A nanobody against an Aspergillus Kre9/Knh1-like protein

The surface of interest is formed by a loop, the start of the adjoining strand and a nearby helix, which together present a mixture of hydrophobic and charged side chains. It belongs to the yeast cell wall synthesis Kre9/Knh1-like N-terminal domain-containing protein of Aspergillus, and the binder is a nanobody (VHH) of 116 residues. All structures and outcomes described here are predictions of a structural model, plausible but untested by experiment.

Target sequence: MRFTLACLAALASSAAAYMVNAPMTGDQVPIQAGTIITWSAVDTDQPTFDLWLVNMRHFEPYARQIGQGINRDAQTYRVQGVSGVPPNTGYQFNFVRHGADANEAKERPLAQSGDFTVYGEGTV

Starting nanobody: EVQLVESGGGLVQPGRSLTLSCAASGFTSSNPPMGWYRQAPGKQRELVAAIVGDTLEYADSVKGRFTISRDNAKNSIYLQMNSLRPEDTALYYCAARPSYSAKLYWGQGTQVTVSS

Structure prediction before any mutation:
């Protein structure tokens, strides 16, 4: 008998793809003043991704590209100077394949952050 | 194909009530996000009310006067409009978002006119 499946089940649940580690669900994010996104990835993930700010919790979905061609292996990225984002709950950062349009960015992200609140209205 | 059919519009006096209905067909999923928009002459179309999952949304100008509701068995939403005012005069549209995409499906609209 043998060791057929234990390794597969464990591997399927852990580091198979991009995982956004921050922001976390419930965080309050000063998106204009700046915030840092952190993630983990594996060597088989796409080597670059585009970054979108989305909000799908409200009837009118929000989606805006805020970065492109971000290096997988950097594992951090500083978002700053993003103005005009309505203060609300339900925002997420979506990692998407490079060159995706807004529909793909909303529907088929590679990974998503936790669901955070945007509240930064101060002038910098 | 998703099809949305509004009904219940008409001419009413200020202070009266109307109920708008929107029957949806062609959905493959149950309980899609749905809502009501309105467009007054010379103005941009605005969201009036919506149901997204368990969450209800209302425009500030209608809170306390309008109530959105859903009958999941009939794939229909309703807008109960109470204490109508002349500024509620508009073409009212039913809208649905039956997938995670941003694409909205629209009805043809039903006219509501509030005039003495």
């Amino acid at each position: 008998m043998r060791f057929t499946l234990a390794c597969l089940a464990a591997l399927a649940s852990s580091a198979a793809a991009y995982m956004v580690n921050a922001p976390m669900t419930g965080d309050q994010v000063p998106i204009q003043a700046g915030t840092i996104i952190t993630w983990s990835a594996v060597d088989t993930d796409q080597p670059t991704f585009d970054l979108w700010l989305v909000n799908m919790r409200h009837f009118e979905p929000y989606a805006r590209q805020i970065g492109q061609g971000i290096n997988r292996d950097a594992q951090t990225y500083r978002v700053q100077g993003v103005s005009g984002v309505p203060p609300n709950t339900g925002y997420q950062f979506n990692f998407v394949r490079h060159g995706a349009d807004a529909n793909e960015a909303k529907e088929r992200p590679l990974a998503q952050s936790g669901d955070f609140t945007v509240y930064g209205e101060g002038t910098v | 194909e998703v099809q949305l059919v509004e009904s219940g519009g008409g001419l009413v006096q200020p202070g009266r009530s109307l109920t708008l209905s929107c029957a949806a067909s062609g959905f493959t999923s149950s309980n899609p996000p749905m809502g009501w928009y309105r467009q007054a002459p010379g103005k941009q179309r605005e969201l009036v009310a919506a149901i997204v999952g368990d969450t209800l949304e209302y425009a500030d100008s209608v809170k306390g006067r309008f109530t959105i509701s859903r009958d999941n068995a009939k794939n229909s939403i309703y807008l109960q409009m109470n204490s109508l005012r002349p500024e509620d005069t508009a073409l009212y549209y039913c809208a649905a978002r039956p997938s995670y995409s941003a694409k909205l499906y629209w009805g043809q609209g039903t006219q509501v006119t509030v005039s003495s």

Residues are numbered sequentially along each chain, without an antibody numbering scheme, and belong to the nanobody unless assigned to the target. On the target, the loop comprises M56, R57, H58, F59 and E60, the strand contributes P61, and the helix carries N103, K106 and E107. Each candidate is compared with the parent sequence, the best design up to that point. The first parent is the starting nanobody, which cannot be placed reliably on the target.

The first candidate combines G35→L in CDR1, E57→Q in CDR2 and R97→L in CDR3, and is a poorer predicted binder. It removes two charges and adds hydrophobic bulk, but with neither design settling into a clear position, no contact explains the decline. The mutations are dropped.

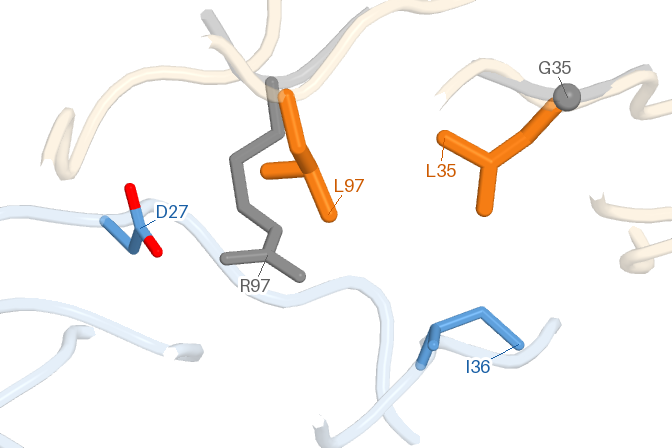
R97→L and G35→L near target D27 and I36, with the old binder laid onto the new pose, old side chains in gray, new ones in orange and target residues in blue. These views use one predicted model apiece and draw its polar contacts as dashes; only those that persist from model to model count as bonds in the text.

With P33→N in CDR1 and A95→W and S101→K in CDR3, the modelled interaction also gets weaker. The placement remains uncertain, so the loss cannot be traced to any one mutation, and the starting sequence stays the parent.

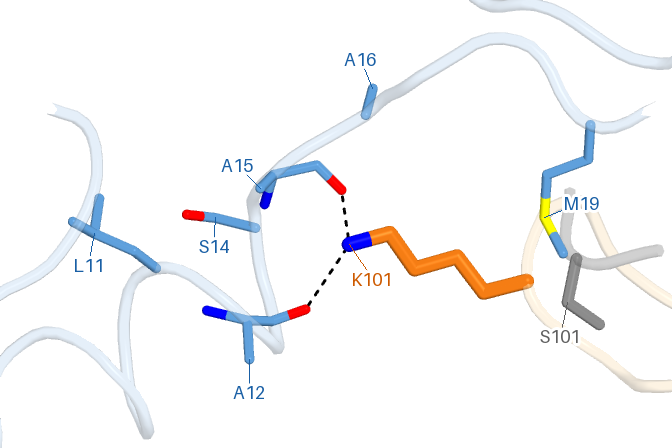
S101→K with target L11, A12, S14, A15, A16 and M19, the old binder overlaid on the new pose.

S99→F, in CDR3, gives a better predicted binder. The nanobody now takes up a defined position, with F99 resting against target M56 and R57. A phenyl ring offers the methionine and the aliphatic part of the arginine a nonpolar surface that serine lacks, which probably helps to locate CDR3. F99 enters the parent sequence.

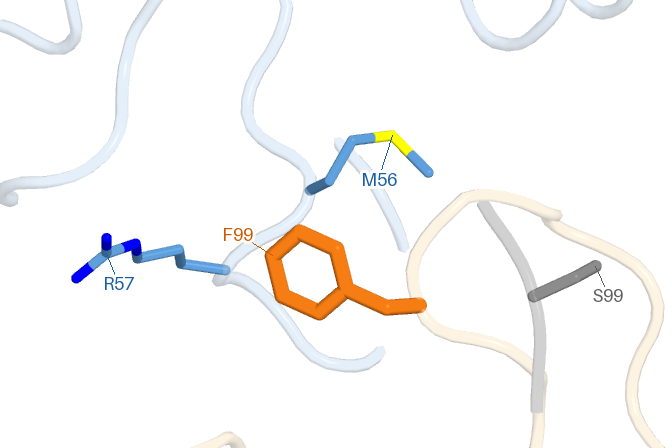
S99→F beside target M56 and R57, the old binder overlaid on the new pose.

Introducing G35→V, A50→Y and L104→S makes the modelled interaction much weaker. In the parent all three positions face target F59: A50 in CDR2 and L104 in CDR3 lie against it, while G35 only grazes it. The candidate has no reliable placement. Crowding the ring at two positions while withdrawing support at another could account for this, although the effects cannot be separated. None is kept.

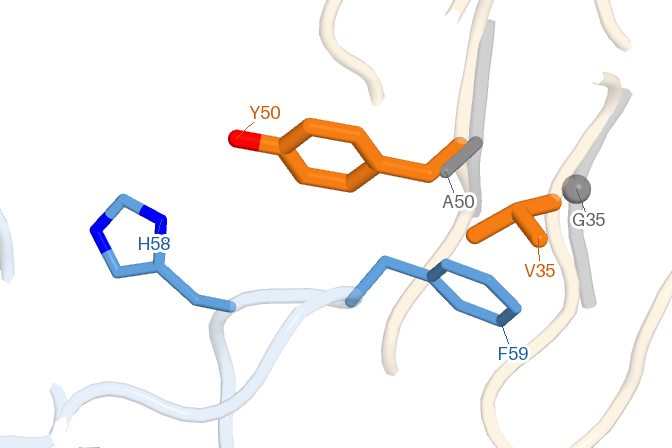
A50→Y and G35→V near target H58 and F59, the candidate overlaid on the parent's pose.

The CDR3 mutation A102→V makes the modelled interaction much stronger. Alanine only brushes target P61, K106 and E107, whereas valine packs against target K106 and E107 and forms a hydrogen bond from its backbone to the latter. Neighbouring S101 also gains a hydrogen bond to target E107. The branched side chain seems to seat this stretch of CDR3 on the hydrocarbon stems of the charged helix residues, bringing the polar groups into register. V102 is carried forward.

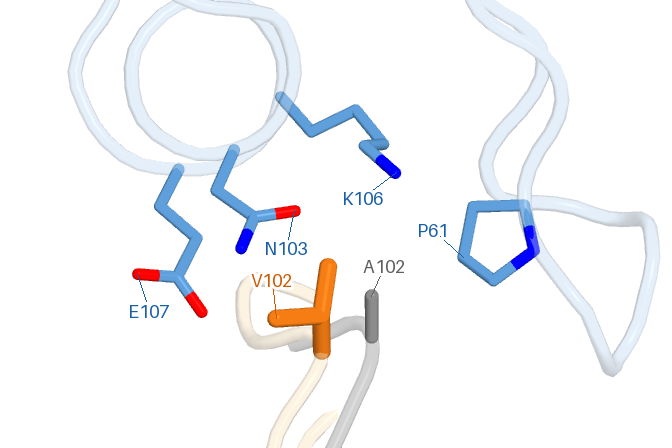
A102→V among target P61, N103, K106 and E107.

R97→Y yields a far poorer predicted binder. In the parent, R97 forms hydrogen bonds to the backbone of target M56, H58 and F59 and lies against target F59 and P61. With tyrosine, the defined pose is lost. Arginine's long reach and multiple donors suit a loop with exposed carbonyls, a role that a rigid ring with one hydroxyl is unlikely to fill. The parent retains R97.

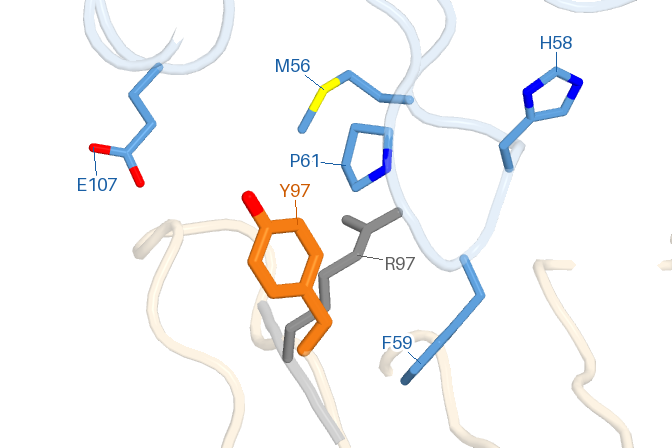
R97→Y with target M56, H58, F59, P61 and E107, the candidate overlaid on the parent's pose.

After L104→F, the modelled interaction is essentially unchanged. Leucine contacts target F59, and phenylalanine extends this to target E60 and P61. There appears to be room for a larger hydrophobic residue, but the wider contact brings no evident benefit, and leucine stays.

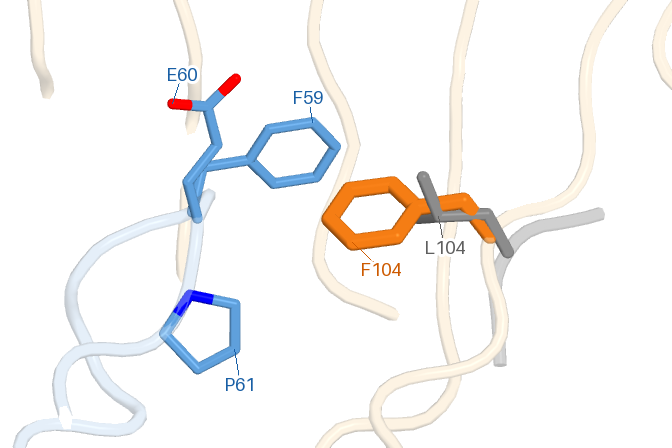
L104→F beside target F59, E60 and P61.

Together, N31→D in CDR1, E57→Y in CDR2 and Y100→K in CDR3 produce a better predicted binder. Position 31 has no persistent target contact before or after. Y57 gives up the hydrogen bond from E57 to the backbone of target F59 and makes no lasting contact of its own, while K100, like the tyrosine before it, only skims target M56, K106 and E107. Elsewhere, framework residue L47 gains packing against target E60. These contacts do not clearly explain the improvement, and no mutation can take individual credit. All three join the parent sequence.

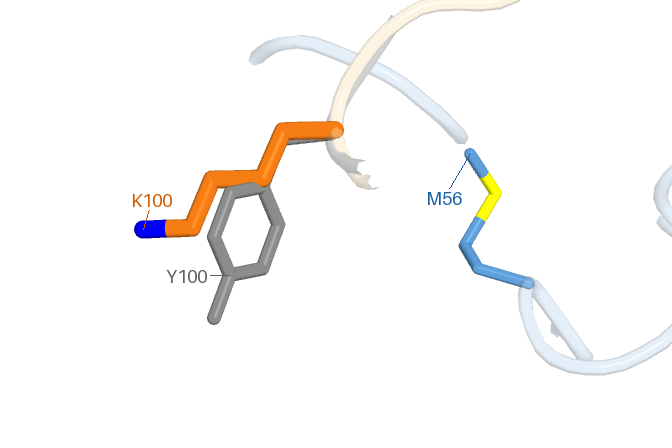
Y100→K near target M56.

G35→V on its own greatly weakens the modelled interaction. The glycine lies just within reach of target F59, and with valine the nanobody no longer has a dependable position. The absence of a side chain probably leaves space for the ring, consistent with the earlier losses in combinations containing leucine or valine here. Glycine is retained.

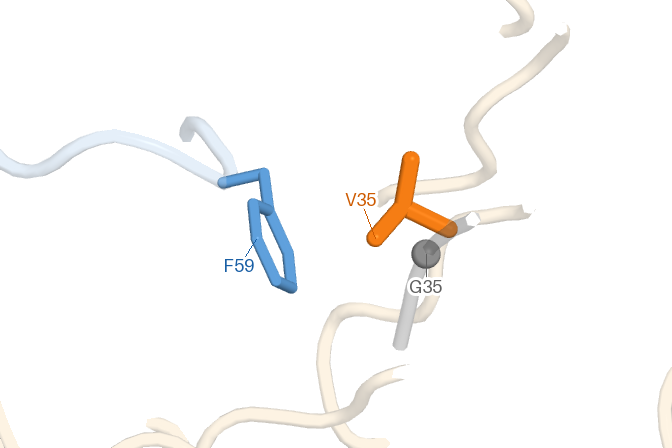
G35→V beside target F59.

The candidate carrying P33→L, A96→K and F99→M is a much poorer predicted binder. L33 still packs against target F59 as proline does, and position 96 remains marginal to that residue. M99 keeps the contact with target R57 but loses target M56. That loss may matter, as may the removal of proline's rigidity or the arrival of a charge near the ring, but their shares are unresolved. The parent is unchanged.

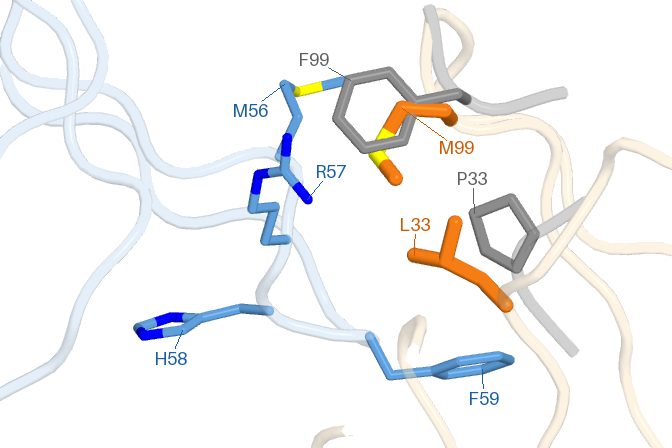
P33→L and F99→M with target M56, R57, H58 and F59.

When A95→N, F99→I and V102→H are combined, the modelled interaction gets much weaker. The parent residues contact three parts of the target: A95 meets F59, F99 meets M56 and R57, and V102 meets K106 and E107. Altering shape or polarity at all three leaves no trustworthy pose, and the set is discarded without revealing which mutation costs most.

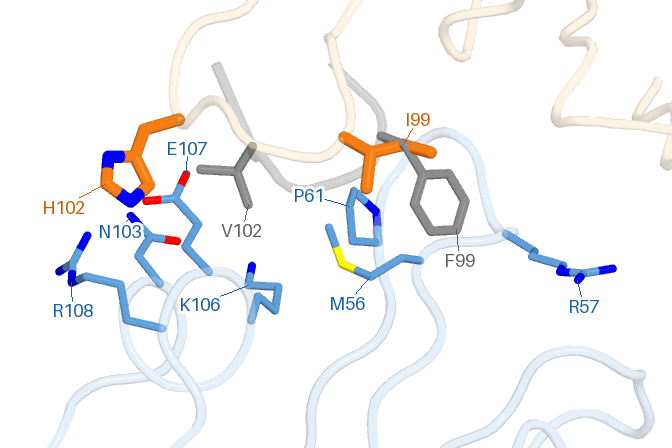
V102→H and F99→I with target M56, R57, K106, E107 and neighbours, the candidate overlaid on the parent's pose.

A50→E results in a far poorer predicted binder. Alanine sits against target F59, whereas the glutamate candidate cannot be placed with confidence. A longer, charged side chain is presumably hard to accommodate beside the ring. The earlier combination containing Y50 also fits a shortage of space, and alanine is kept.

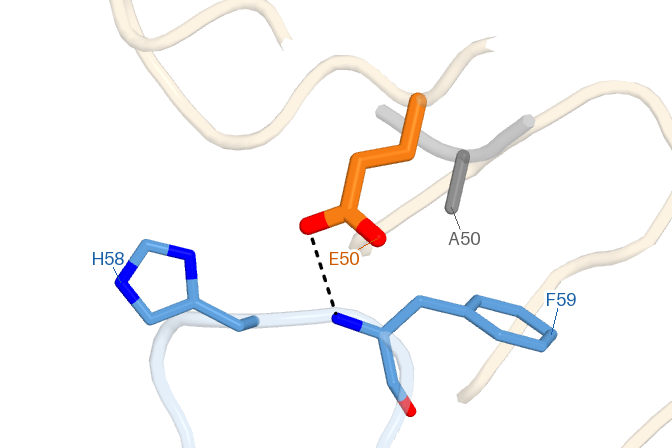
A50→E near target H58 and F59.

With V52→F in CDR2, the modelled interaction weakens sharply. Valine touches both R57 and F59 of the target, but phenylalanine keeps only the arginine contact, and A95 and R97 also lose their packing against target F59. The extra bulk seems to displace the target's ring from its seat, so hydrophobicity alone is apparently insufficient here. The mutation is rejected.

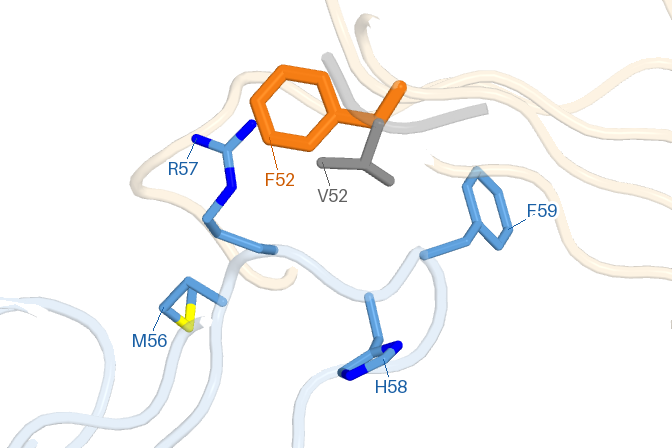
V52→F with target M56, R57, H58 and F59.

Combining P33→R, G35→K and R97→K gives a much poorer predicted binder. All three parent residues border target F59, and the candidate has no well-defined pose. Long cationic side chains at 33 and 35 probably suit that environment badly, while lysine at 97 preserves the charge without arginine's hydrogen-bonding geometry. Any of these could contribute, and none is adopted.

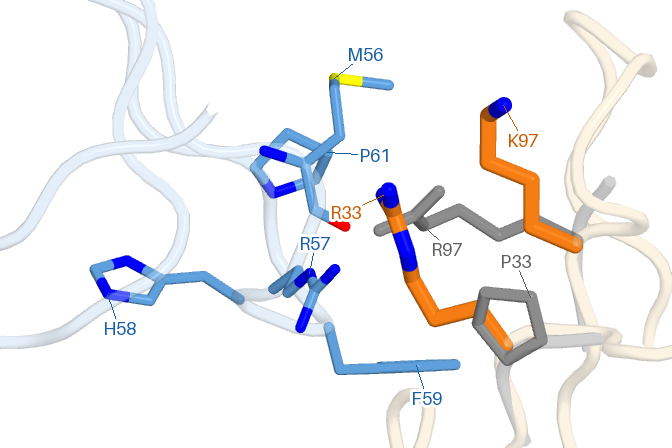
R97→K and P33→R with target M56 to F59 and P61, the candidate overlaid on the parent's pose.

V52→E leaves the modelled interaction far weaker. Valine's packing against target R57 and F59 gives way to an uncertain placement. Although glutamate could in principle pair with the arginine, losing a compact nonpolar surface beside the ring seems to matter more. Valine, favored over both an aromatic and an acidic replacement, remains.

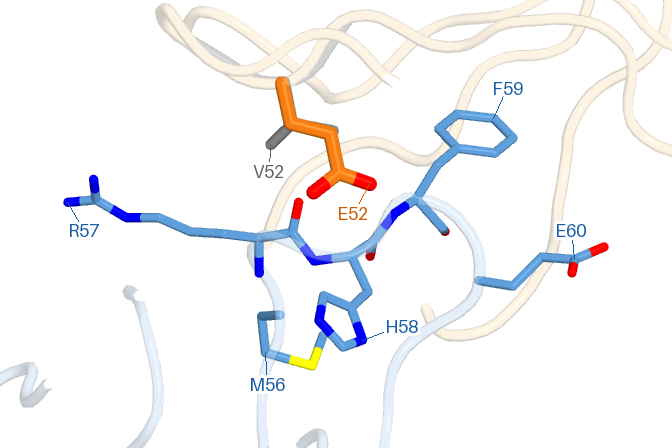
V52→E with target M56 to E60, the candidate overlaid on the parent's pose.

A95→N alone makes a much poorer predicted binder. Alanine's close contact with target F59 becomes a glancing one, R97 stops packing against the same residue, and L47 loses target E60. The larger, polar amide probably disturbs the fit around the ring and shifts neighbouring contacts with it. A95 is retained.

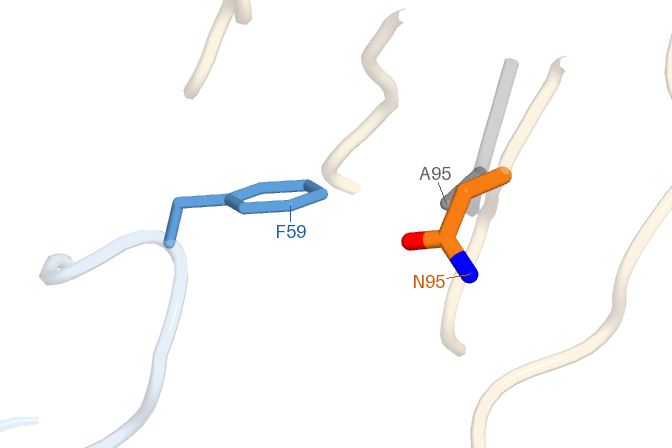
A95→N beside target F59.

The best design overall carries N31→D, E57→Y, S99→F, Y100→K and A102→V. It is a far better predicted binder than the starting nanobody, and its interface is modelled with confidence.

Final nanobody: EVQLVESGGGLVQPGRSLTLSCAASGFTSSDPPMGWYRQAPGKQRELVAAIVGDTLYYADSVKGRFTISRDNAKNSIYLQMNSLRPEDTALYYCAARPFKSVKLYWGQGTQVTVSS

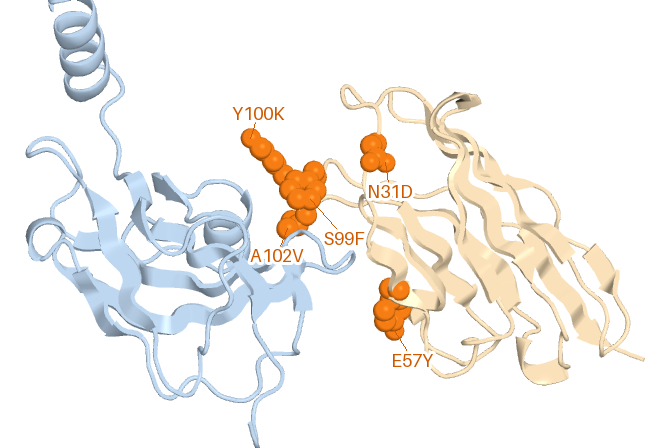
The final complex, with the target in pale blue, the nanobody in pale orange and side chains that differ from the start as orange spheres.

For this target, the predictions favor a close-fitting, largely nonpolar pocket around its F59, lined by the nanobody's P33, Y37, L47, A50, V52, A95, R97 and L104. They prefer glycine at 35, small alanines at 50 and 95, and a compact hydrophobic residue at 52, while 104 accepts leucine or phenylalanine. Arginine at 97 holds the backbone of the target loop, and Y37 forms a hydrogen bond to target E60. Beyond the pocket, they favor an aromatic ring at 99 against target M56 and R57, and valine at 102 against target K106 and E107, supported by a hydrogen bond from S101. The changes to avoid, on these predictions, are replacing R97 and adding bulk or charge at 35, 50, 52 or 95, where even a lightly contacting residue may be preserving space that the target needs.